Client: This site on a Gfo/Idh/MocA family oxidoreductase from a Candidatus Bathyarchaeota archaeon mixes acidic and basic side chains with exposed backbone. How can an antibody Fv replace the water around such polar groups?

The target sequence is: MNTYRGVIIGCGPRAHDHAVAYRNCKQAEFVTVADIDEGRARNFSEKYGVRYYLNAEEMVEQEKPDIVTIATKEEPRCQLTIMAARYGVMAIVAEKPMASNISEARRMVKV

The starting Fv is: VH: EVQLVESGGGLVQPGGSLRLSCAASGYTIERLVINWVRQAPGKGLEWVGWIAAATGLTTYAADFKRRFTFSLDTSKSTAYLQMNSLRAEDTAVYYCAKYGDQYEGGSIYLDVWGQGTLVTVSS VL: DIQLTQSPSSLSASVGDRVTITCSASQDINKNLNWYQQKPGKAPKVLIYFADTLESGVPSRFSGSGSGTDFTLTISSLQPEDFATYYCQQDWNTPFTFGQGTKVEIK

Predicted complex (target, then binder):
């Protein structure tokens, strides 16, 4: 049984909830993260033991993920969603702040 | 709850090799980042590095990069520290530890530690 | 590498004393500083993380403060079980270095 490969775009506080959701899911894992701020990306990379990128499109192109999780602030979310869709990924998770994201992540883990 | 247990310590001659084990229980080693920290007798704590079970990625403190190697056997829920070219100054208790679950400010503190295993490098 | 210097290296105190331990970083580490307690023959135990957040189950007599380069661990009223060695540790950047330790002894 294959594990779905996810990536996380945006390494701010909200991204940690998505990382926890992946870690609680037997059927999926996240393999890399991206943030334009290298400090946030590196800290997230160290916490979860994944590689990081400074460019989200480069990450999606190189990693060819099944799932793209967008955990950025609202402004870039639409453009990142459109970019991920152009690469034909299996699923895009683009969620609002913590409360909404936690509920969605919990249901995904149970599936 | 996660528990970590080190083993494999003992007496070894200078230049020798030793492999330490860190057995995890309380679920999914595959989701952990296992840190190694050592403490020479009567001395302070020194971070050796970590290995991420999900990715196989490793990071070593510079002094250990060439002589120490981390590895994993996920089927046994065990992380390994292979130590080569051992020196007297490598004499220490070796701990494995994992990061805490809290995410305030991106904190990466170590909340669960094993009991440690003693390595003695002596003629 | 980020160096952490603890002060003092050791101290003697009586039960009930207020104890203050400092940790200075060689560069700005924001609030990425943790405090551990270690008793003889035991593994370290985290007390405080992110400079001032108390770990669950740790008595409220322990507190932390600071940001940037200067950090403090305070024990408001020393108890018999608090005689131990205390370490600060930074998690800002690898290698994740520790201070040299502060041994708190019975006067």
């Amino acid at each position: 049984m294959n594990t779905y490969r996810g990536v996380i775009i945006g390494c701010g506080p909200r991204a940690h909830d998505h990382a926890v959701a992946y870690r609680n899911c037997k059927q999926a894992e996240f393999v890399t993260v991206a943030d334009i701020d290298e400090g946030r990306a590196r800290n997230f990379s160290e916490k979860y033991g994944v590689r990081y990128y400074l460019n989200a499109e480069e990450m999606v192109e190189q990693e060819k993920p099944d799932i793209v999780t967008i955990a950025t602030k609202e402004e870039p979310r639409c453009q990142l969603t459109i970019m991920a869709a152009r690469y034909g990924v299996m699923a895009i998770v683009a969620e609002k702040p913590m409360a909404s994201n936690i509920s969605e992540a919990r249901r995904m883990v149970k599936v | 709850e996660v528990q970590l247990v080190e083993s494999g310590g003992g007496l070894v001659q200078p230049g020798g090799s030793l492999r330490l084990s860190c057995a995890a229980s309380g679920y999914t080693i595959e989701r952990l980042v296992i840190n190694w920290v050592r403490q020479a007798p009567g001395k302070g704590l020194e971070w050796v590095g970590w290995i991420a079970a999900a990715t196989g990625l490793t990071t070593y403190a510079a002094d250990f990069k060439r002589r120490f190697t981390f590895s994993l056997d996920t089927s046994k829920s065990t992380a390994y520290l292979q130590m080569n070219s051992l020196r007297a100054e490598d004499t220490a208790v070796y701990y494995c530890a994992k990061y805490g679950d809290q995410y305030e400010g991106g904190s990466i503190y170590l909340d669960v530690w094993g009991q440690g295993t003693l390595v003695t490098v002596s003629s | 590498d980020i160096q952490l210097t603890q002060s003092p290296s050791s101290l003697s105190a009586s039960v009930g004393d207020r104890v203050t331990i400092t940790c200075s970083a060689s560069q700005d580490i924001n609030k990425n500083l943790n405090w551990y307690q270690q008793k003889p023959g035991k593994a370290p135990k985290v007390l405080i993380y992110f400079a001032d957040t108390l770990e669950s189950g740790v008595p409220s007599r322990f507190s932390g403060s600071g940001s940037g380069t200067d950090f403090t661990l305070t024990i408001s009223s020393l108890q018999p079980e608090d005689f131990a060695t205390y370490y600060c540790q930074q998690d800002w950047n690898t290698p994740f270095t520790f201070g040299q330790g502060t041994k708190v002894e019975i006067k």

Consultant: It needs hydrogen-bond partners for whatever it buries. Every structure and binding change here is a computational prediction, not an observation. Numbering is sequential along each chain; H: and L: mark the antibody's heavy and light chains, and unprefixed residues are the target's.

Client: The first variant has H:A54R and H:G105P. The alanine grazes E29; the glycine has no steady contact. Summarise the binding consequence.

Consultant: Predicted binding is reduced, with no reliable placement on the target. Proline may constrain CDR-H3 badly, but neither mutation is tested alone.

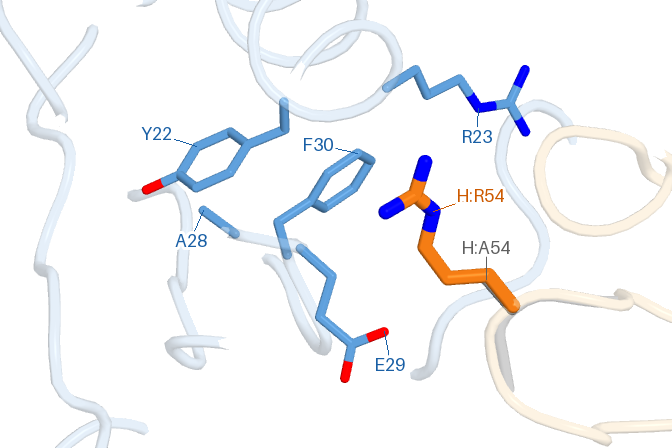
H:A54R near R23, E29 and F30, with the old side chain gray, the new one orange and target residues blue. In every panel, a dashed line is a polar contact in that particular model; some don't hold up in repeat predictions, and the text doesn't count them.

Client: Does H:A54R with L:N32Y, at an asparagine that brushes N43, cost us anything?

Consultant: Yes, predicted binding drops, and the docking is uncertain. The arginine appears in both variants, but its partners could be responsible.

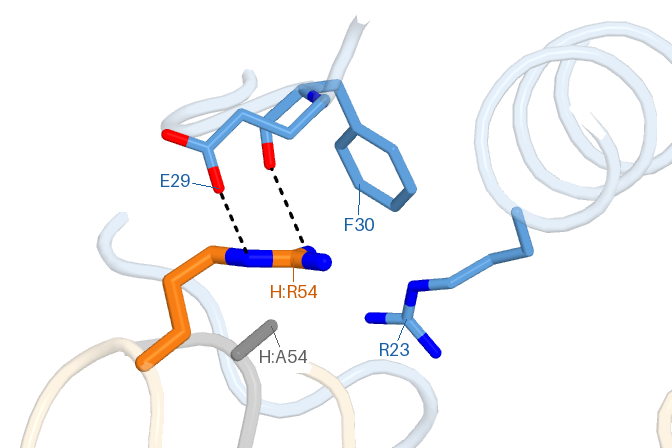
H:A54R beside R23, E29 and F30.

Client: H:Y99 rests against K47, and H:Y103 against H16, V20 and K47. Say what H:Y99D with H:Y103W does to the interaction.

Consultant: It loosens the modelled interaction, leaving no dependable pose. Aspartate offers lysine an opposite charge, but losing the ring may matter more, or tryptophan may be too bulky.

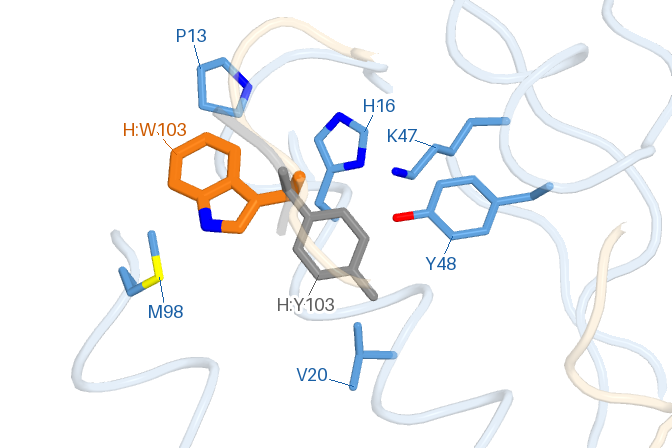
H:Y103W overlaid on the earlier pose, near H16, V20 and K47.

Client: The H:G106 backbone hydrogen-bonds to N43, which L:D91 just reaches. Summarise the effect of H:G106L with L:D91S.

Consultant: Reduced binding is predicted, without a settled pose. Glycine permits backbone shapes that leucine resists, though the lost aspartate could also matter.

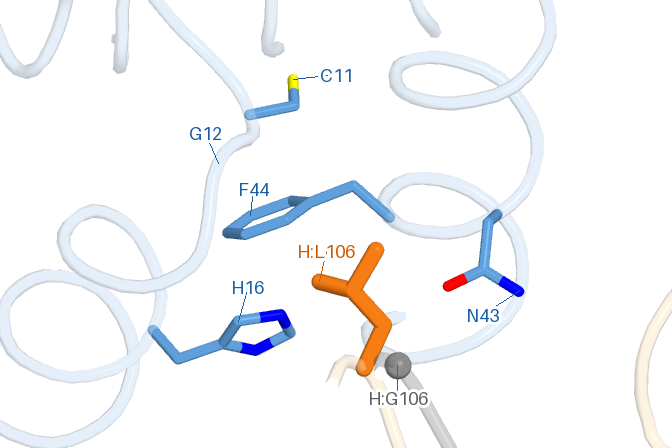
H:G106L near H16, N43 and F44.

Client: H:T59 skims E46, and L:F96 lies against it. Do H:T59S and L:F96W cost us anything?

Consultant: No, predicted binding improves, making this the best design so far. Both positions keep much the same contacts. The larger ring may cover E46 better, but serine's share is unresolved.

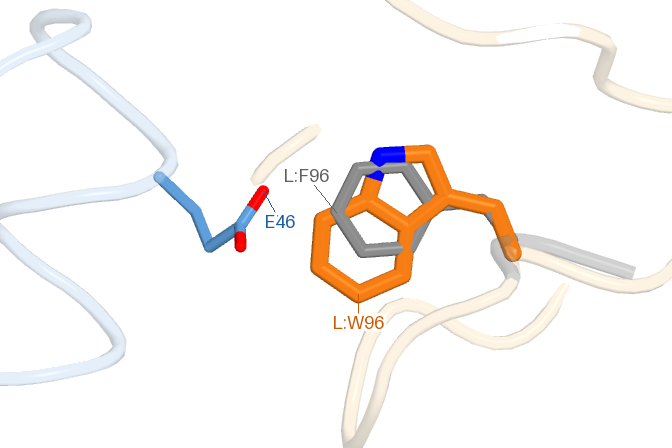
L:F96W beside E46.

Client: On that design, H:Q102 grazes K47, and the H:S107 backbone hydrogen-bonds to it. Say what H:Q102Y with H:S107D does.

Consultant: It greatly loosens the predicted interaction, and no pose is convincing. A backbone bond depends on loop shape, which either mutation might disturb.

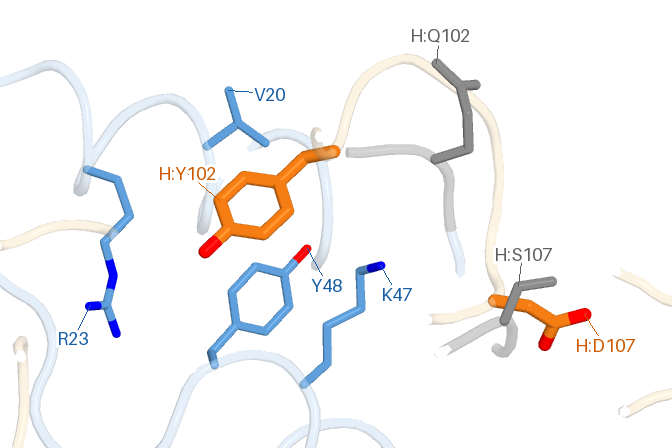
H:Q102Y and H:S107D overlaid on the earlier pose, near R23, K47 and Y48.

Client: Summarise H:Y99S with L:T94S. The tyrosine contacts K47, the threonine E46.

Consultant: Predicted binding is greatly reduced, and the placement is unclear. Both mutations remove carbon, plausibly leaving these long target side chains less covered.

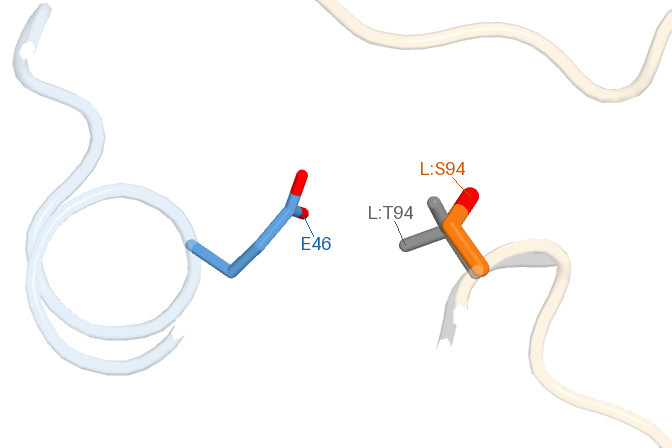
L:T94S overlaid on the earlier pose, beside E46.

Client: H:R31 lies along R23 and bonds to the C25 and A28 backbone; H:Y103 now contacts P13 and H16. Do H:R31N and H:Y103S cost us anything?

Consultant: Yes, modelled binding weakens and the pose shifts. Asparagine only brushes R23 and C25, while serine bonds to D17 and touches V20. Backbone bonds form at E46 and K47, but H:V33 leaves Y48, H:Y99 leaves K47, and H:W50 loses its E46 side-chain bond. The smaller residues may brace the interface less well.

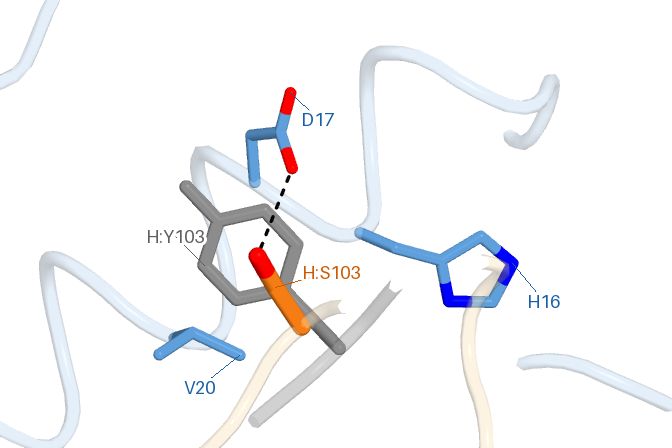
H:Y103S near H16, D17 and V20, with the old binder overlaid on the new pose.

Client: Say what H:Y99F with H:Q102L does, where the tyrosine leans on K47 and the glutamine skims it.

Consultant: It sharply loosens the predicted interaction, with no trustworthy pose. Both remove polar groups, so keeping a ring at H:99 does not seem to be enough here.

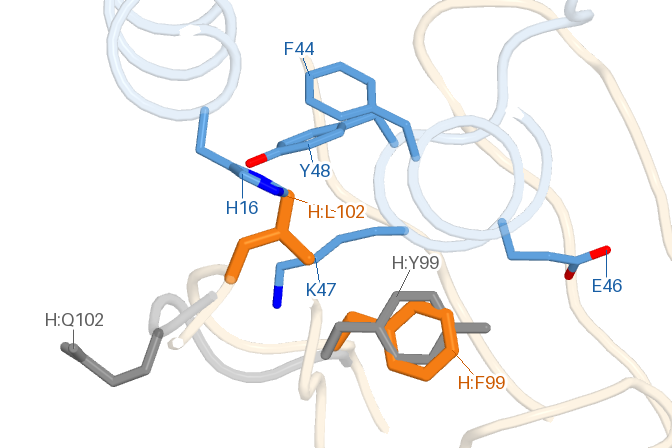
H:Y99F and H:Q102L overlaid on the earlier pose, near E46, K47 and Y48.

Client: Summarise H:Y103F with H:I108S. The tyrosine meets P13 and H16; the isoleucine meets K47.

Consultant: Much weaker binding is predicted, and the Fv finds no clear seat. Losing the hydroxyl or the nonpolar support for lysine's carbon chain could explain it.

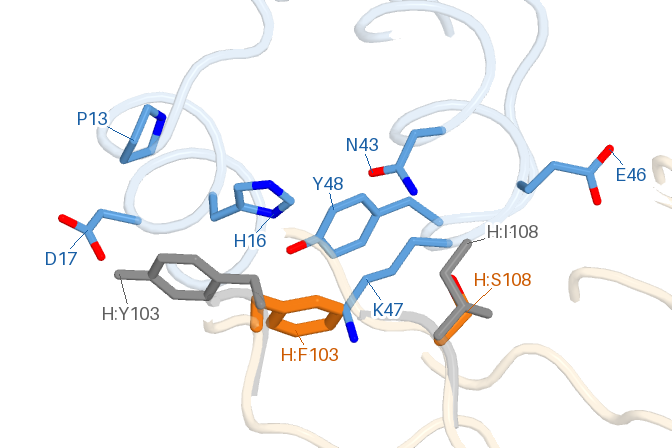
H:Y103F and H:I108S overlaid on the earlier pose, near P13, H16 and K47.

Client: Does H:I108V, at that same K47 contact, cost us anything alongside L:N30D, which has no steady target contact to alter?

Consultant: No, it gains predicted binding and becomes the best design so far. Valine still touches K47, and L:D30 stays clear. The H:G106 and L:D91 backbones now bond to K47, and H:W50 to the E46 backbone, though contacts with R23, Y48 and V50 are lost. Valine may let the lysine settle better, but the added charge could contribute.

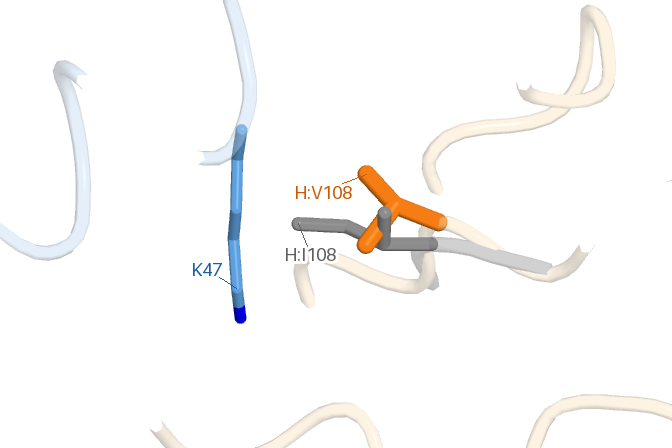
H:I108V beside K47, with the old binder overlaid on the new pose.

Client: From there, H:V108 touches K47 and L:N93 hydrogen-bonds to N43. Say what H:V108I with L:N93Q does.

Consultant: It loosens the modelled interaction considerably. Isoleucine contacts E46 and K47, but glutamine has no steady partner. H:R31 gains a bond to the C25 backbone, while H:S59 and H:Y99 lose theirs to E46 and H:Y103 leaves Y48. Either extra carbon might upset a close fit.

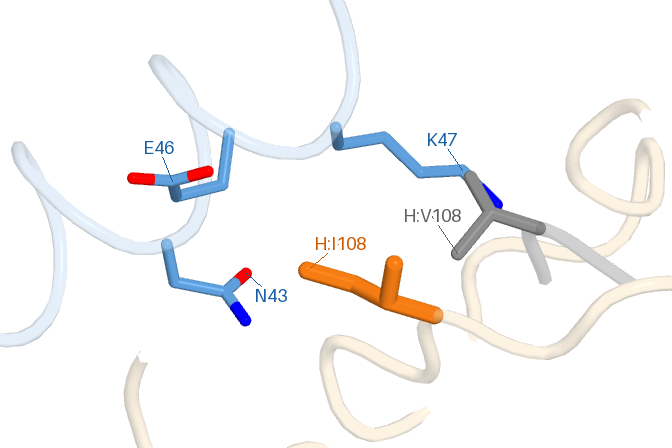
H:V108I near N43, E46 and K47.

Client: H:S59 hydrogen-bonds to E46, and the H:G106 backbone to K47. Summarise H:S59F with H:G106T.

Consultant: Predicted binding falls steeply, with no credible pose. Phenylalanine cannot replace serine's bond, and threonine, like leucine earlier, may distort the glycine's loop.

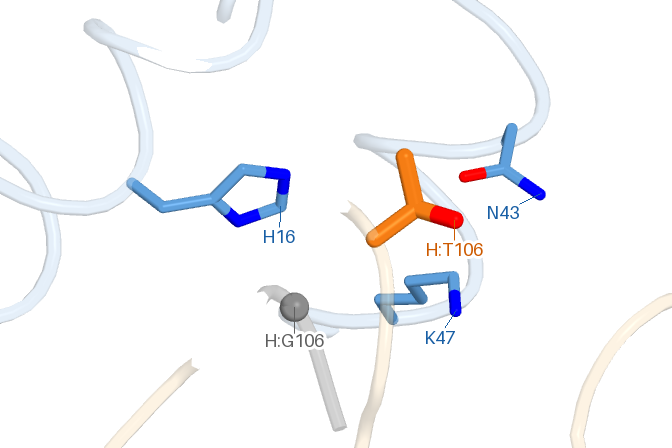
H:G106T near H16, N43 and K47.

Client: H:W50 covers E46 and G49 and bonds to E46's side chain and backbone. H:Y99 bonds to that backbone and contacts K47. Do H:W50N and H:Y99E cost us anything?

Consultant: Yes, much of the predicted binding is lost, and the pose is unresolved. Both rings disappear, and the new glutamate may repel E46.

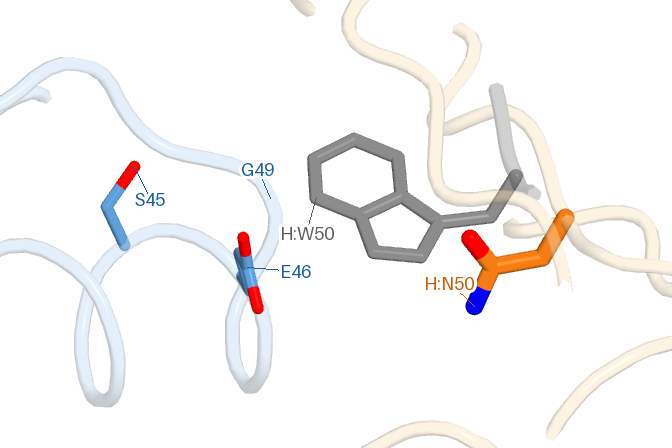
H:W50N near S45, E46 and G49.

Client: H:V33 now only grazes Y48, and H:A54 has no steady contact. Say what H:V33I with H:A54R does.

Consultant: It tightens the predicted interaction, giving the best design so far. Isoleucine settles against Y48; arginine forms a salt bridge with E29 and bonds to the F30 backbone. H:Y103 trades V20 for R23 and K47, bonding to the K47 backbone. Both mutations plausibly help, and arginine's earlier setbacks may reflect its partners or the older background.

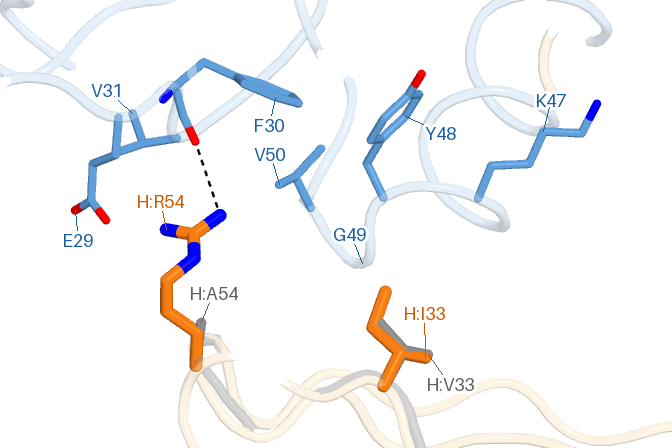
H:V33I and H:A54R near E29, F30 and Y48.

Client: With H:I33 against Y48 and L:N93 bonded to N43, summarise H:I33W plus L:N93I.

Consultant: Greatly reduced binding is predicted. Tryptophan reaches Y48 and G49, but isoleucine merely brushes N43. New polar contacts form with E29, K47 and R51, while H:W50 and H:Y99 lose bonds to E46 and H:A52 leaves G49. The ring may crowd its neighbours, or the missing asparagine may be decisive.

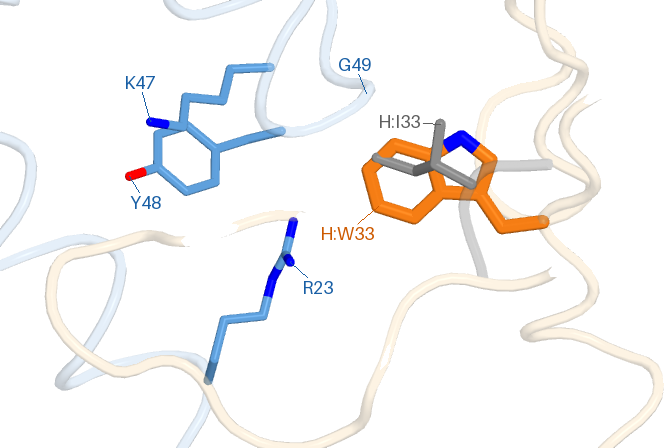
H:I33W near K47, Y48 and G49.

Client: Which design is best overall?

Consultant: The one carrying H:V33I, H:A54R, H:T59S, H:I108V, L:N30D and L:F96W. Its predicted binding is far better than the start's, with moderate confidence in the interface.

Its sequence is: VH: EVQLVESGGGLVQPGGSLRLSCAASGYTIERLIINWVRQAPGKGLEWVGWIAARTGLTSYAADFKRRFTFSLDTSKSTAYLQMNSLRAEDTAVYYCAKYGDQYEGGSVYLDVWGQGTLVTVSS VL: DIQLTQSPSSLSASVGDRVTITCSASQDIDKNLNWYQQKPGKAPKVLIYFADTLESGVPSRFSGSGSGTDFTLTISSLQPEDFATYYCQQDWNTPWTFGQGTKVEIK

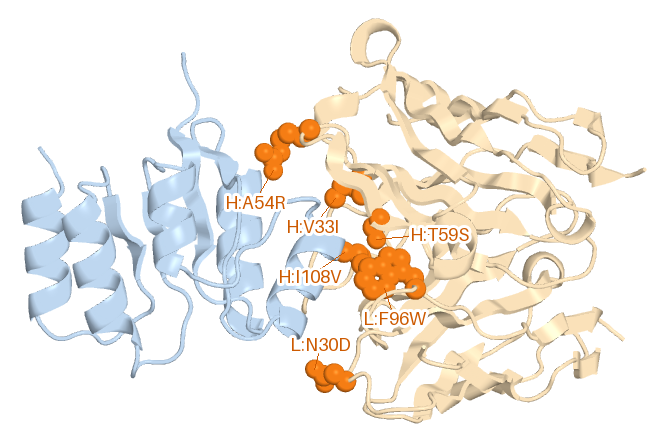
The final complex, with target pale blue, binder pale orange and side chains differing from the start as orange spheres.

Client: What does this target want from a binder?

Consultant: The predictions favor surrounding E46 and K47 with rings and hydrogen bonds: tryptophan at H:50 and L:96, tyrosine at H:99 and H:103, and serine at H:59. They favor glycine at H:106 and valine at H:108 beside K47, isoleucine at H:33 against Y48, arginine at H:54 for E29, and asparagine at L:93 for N43.

They disfavor replacing those tyrosines, even with phenylalanine, adding bulk at H:59 or H:106, and giving up the N43 bond. New acids at H:99 and H:107 also accompany weaker predicted binding, despite the nearby lysine. Since every mutation comes with a partner, each single-position preference remains an inference.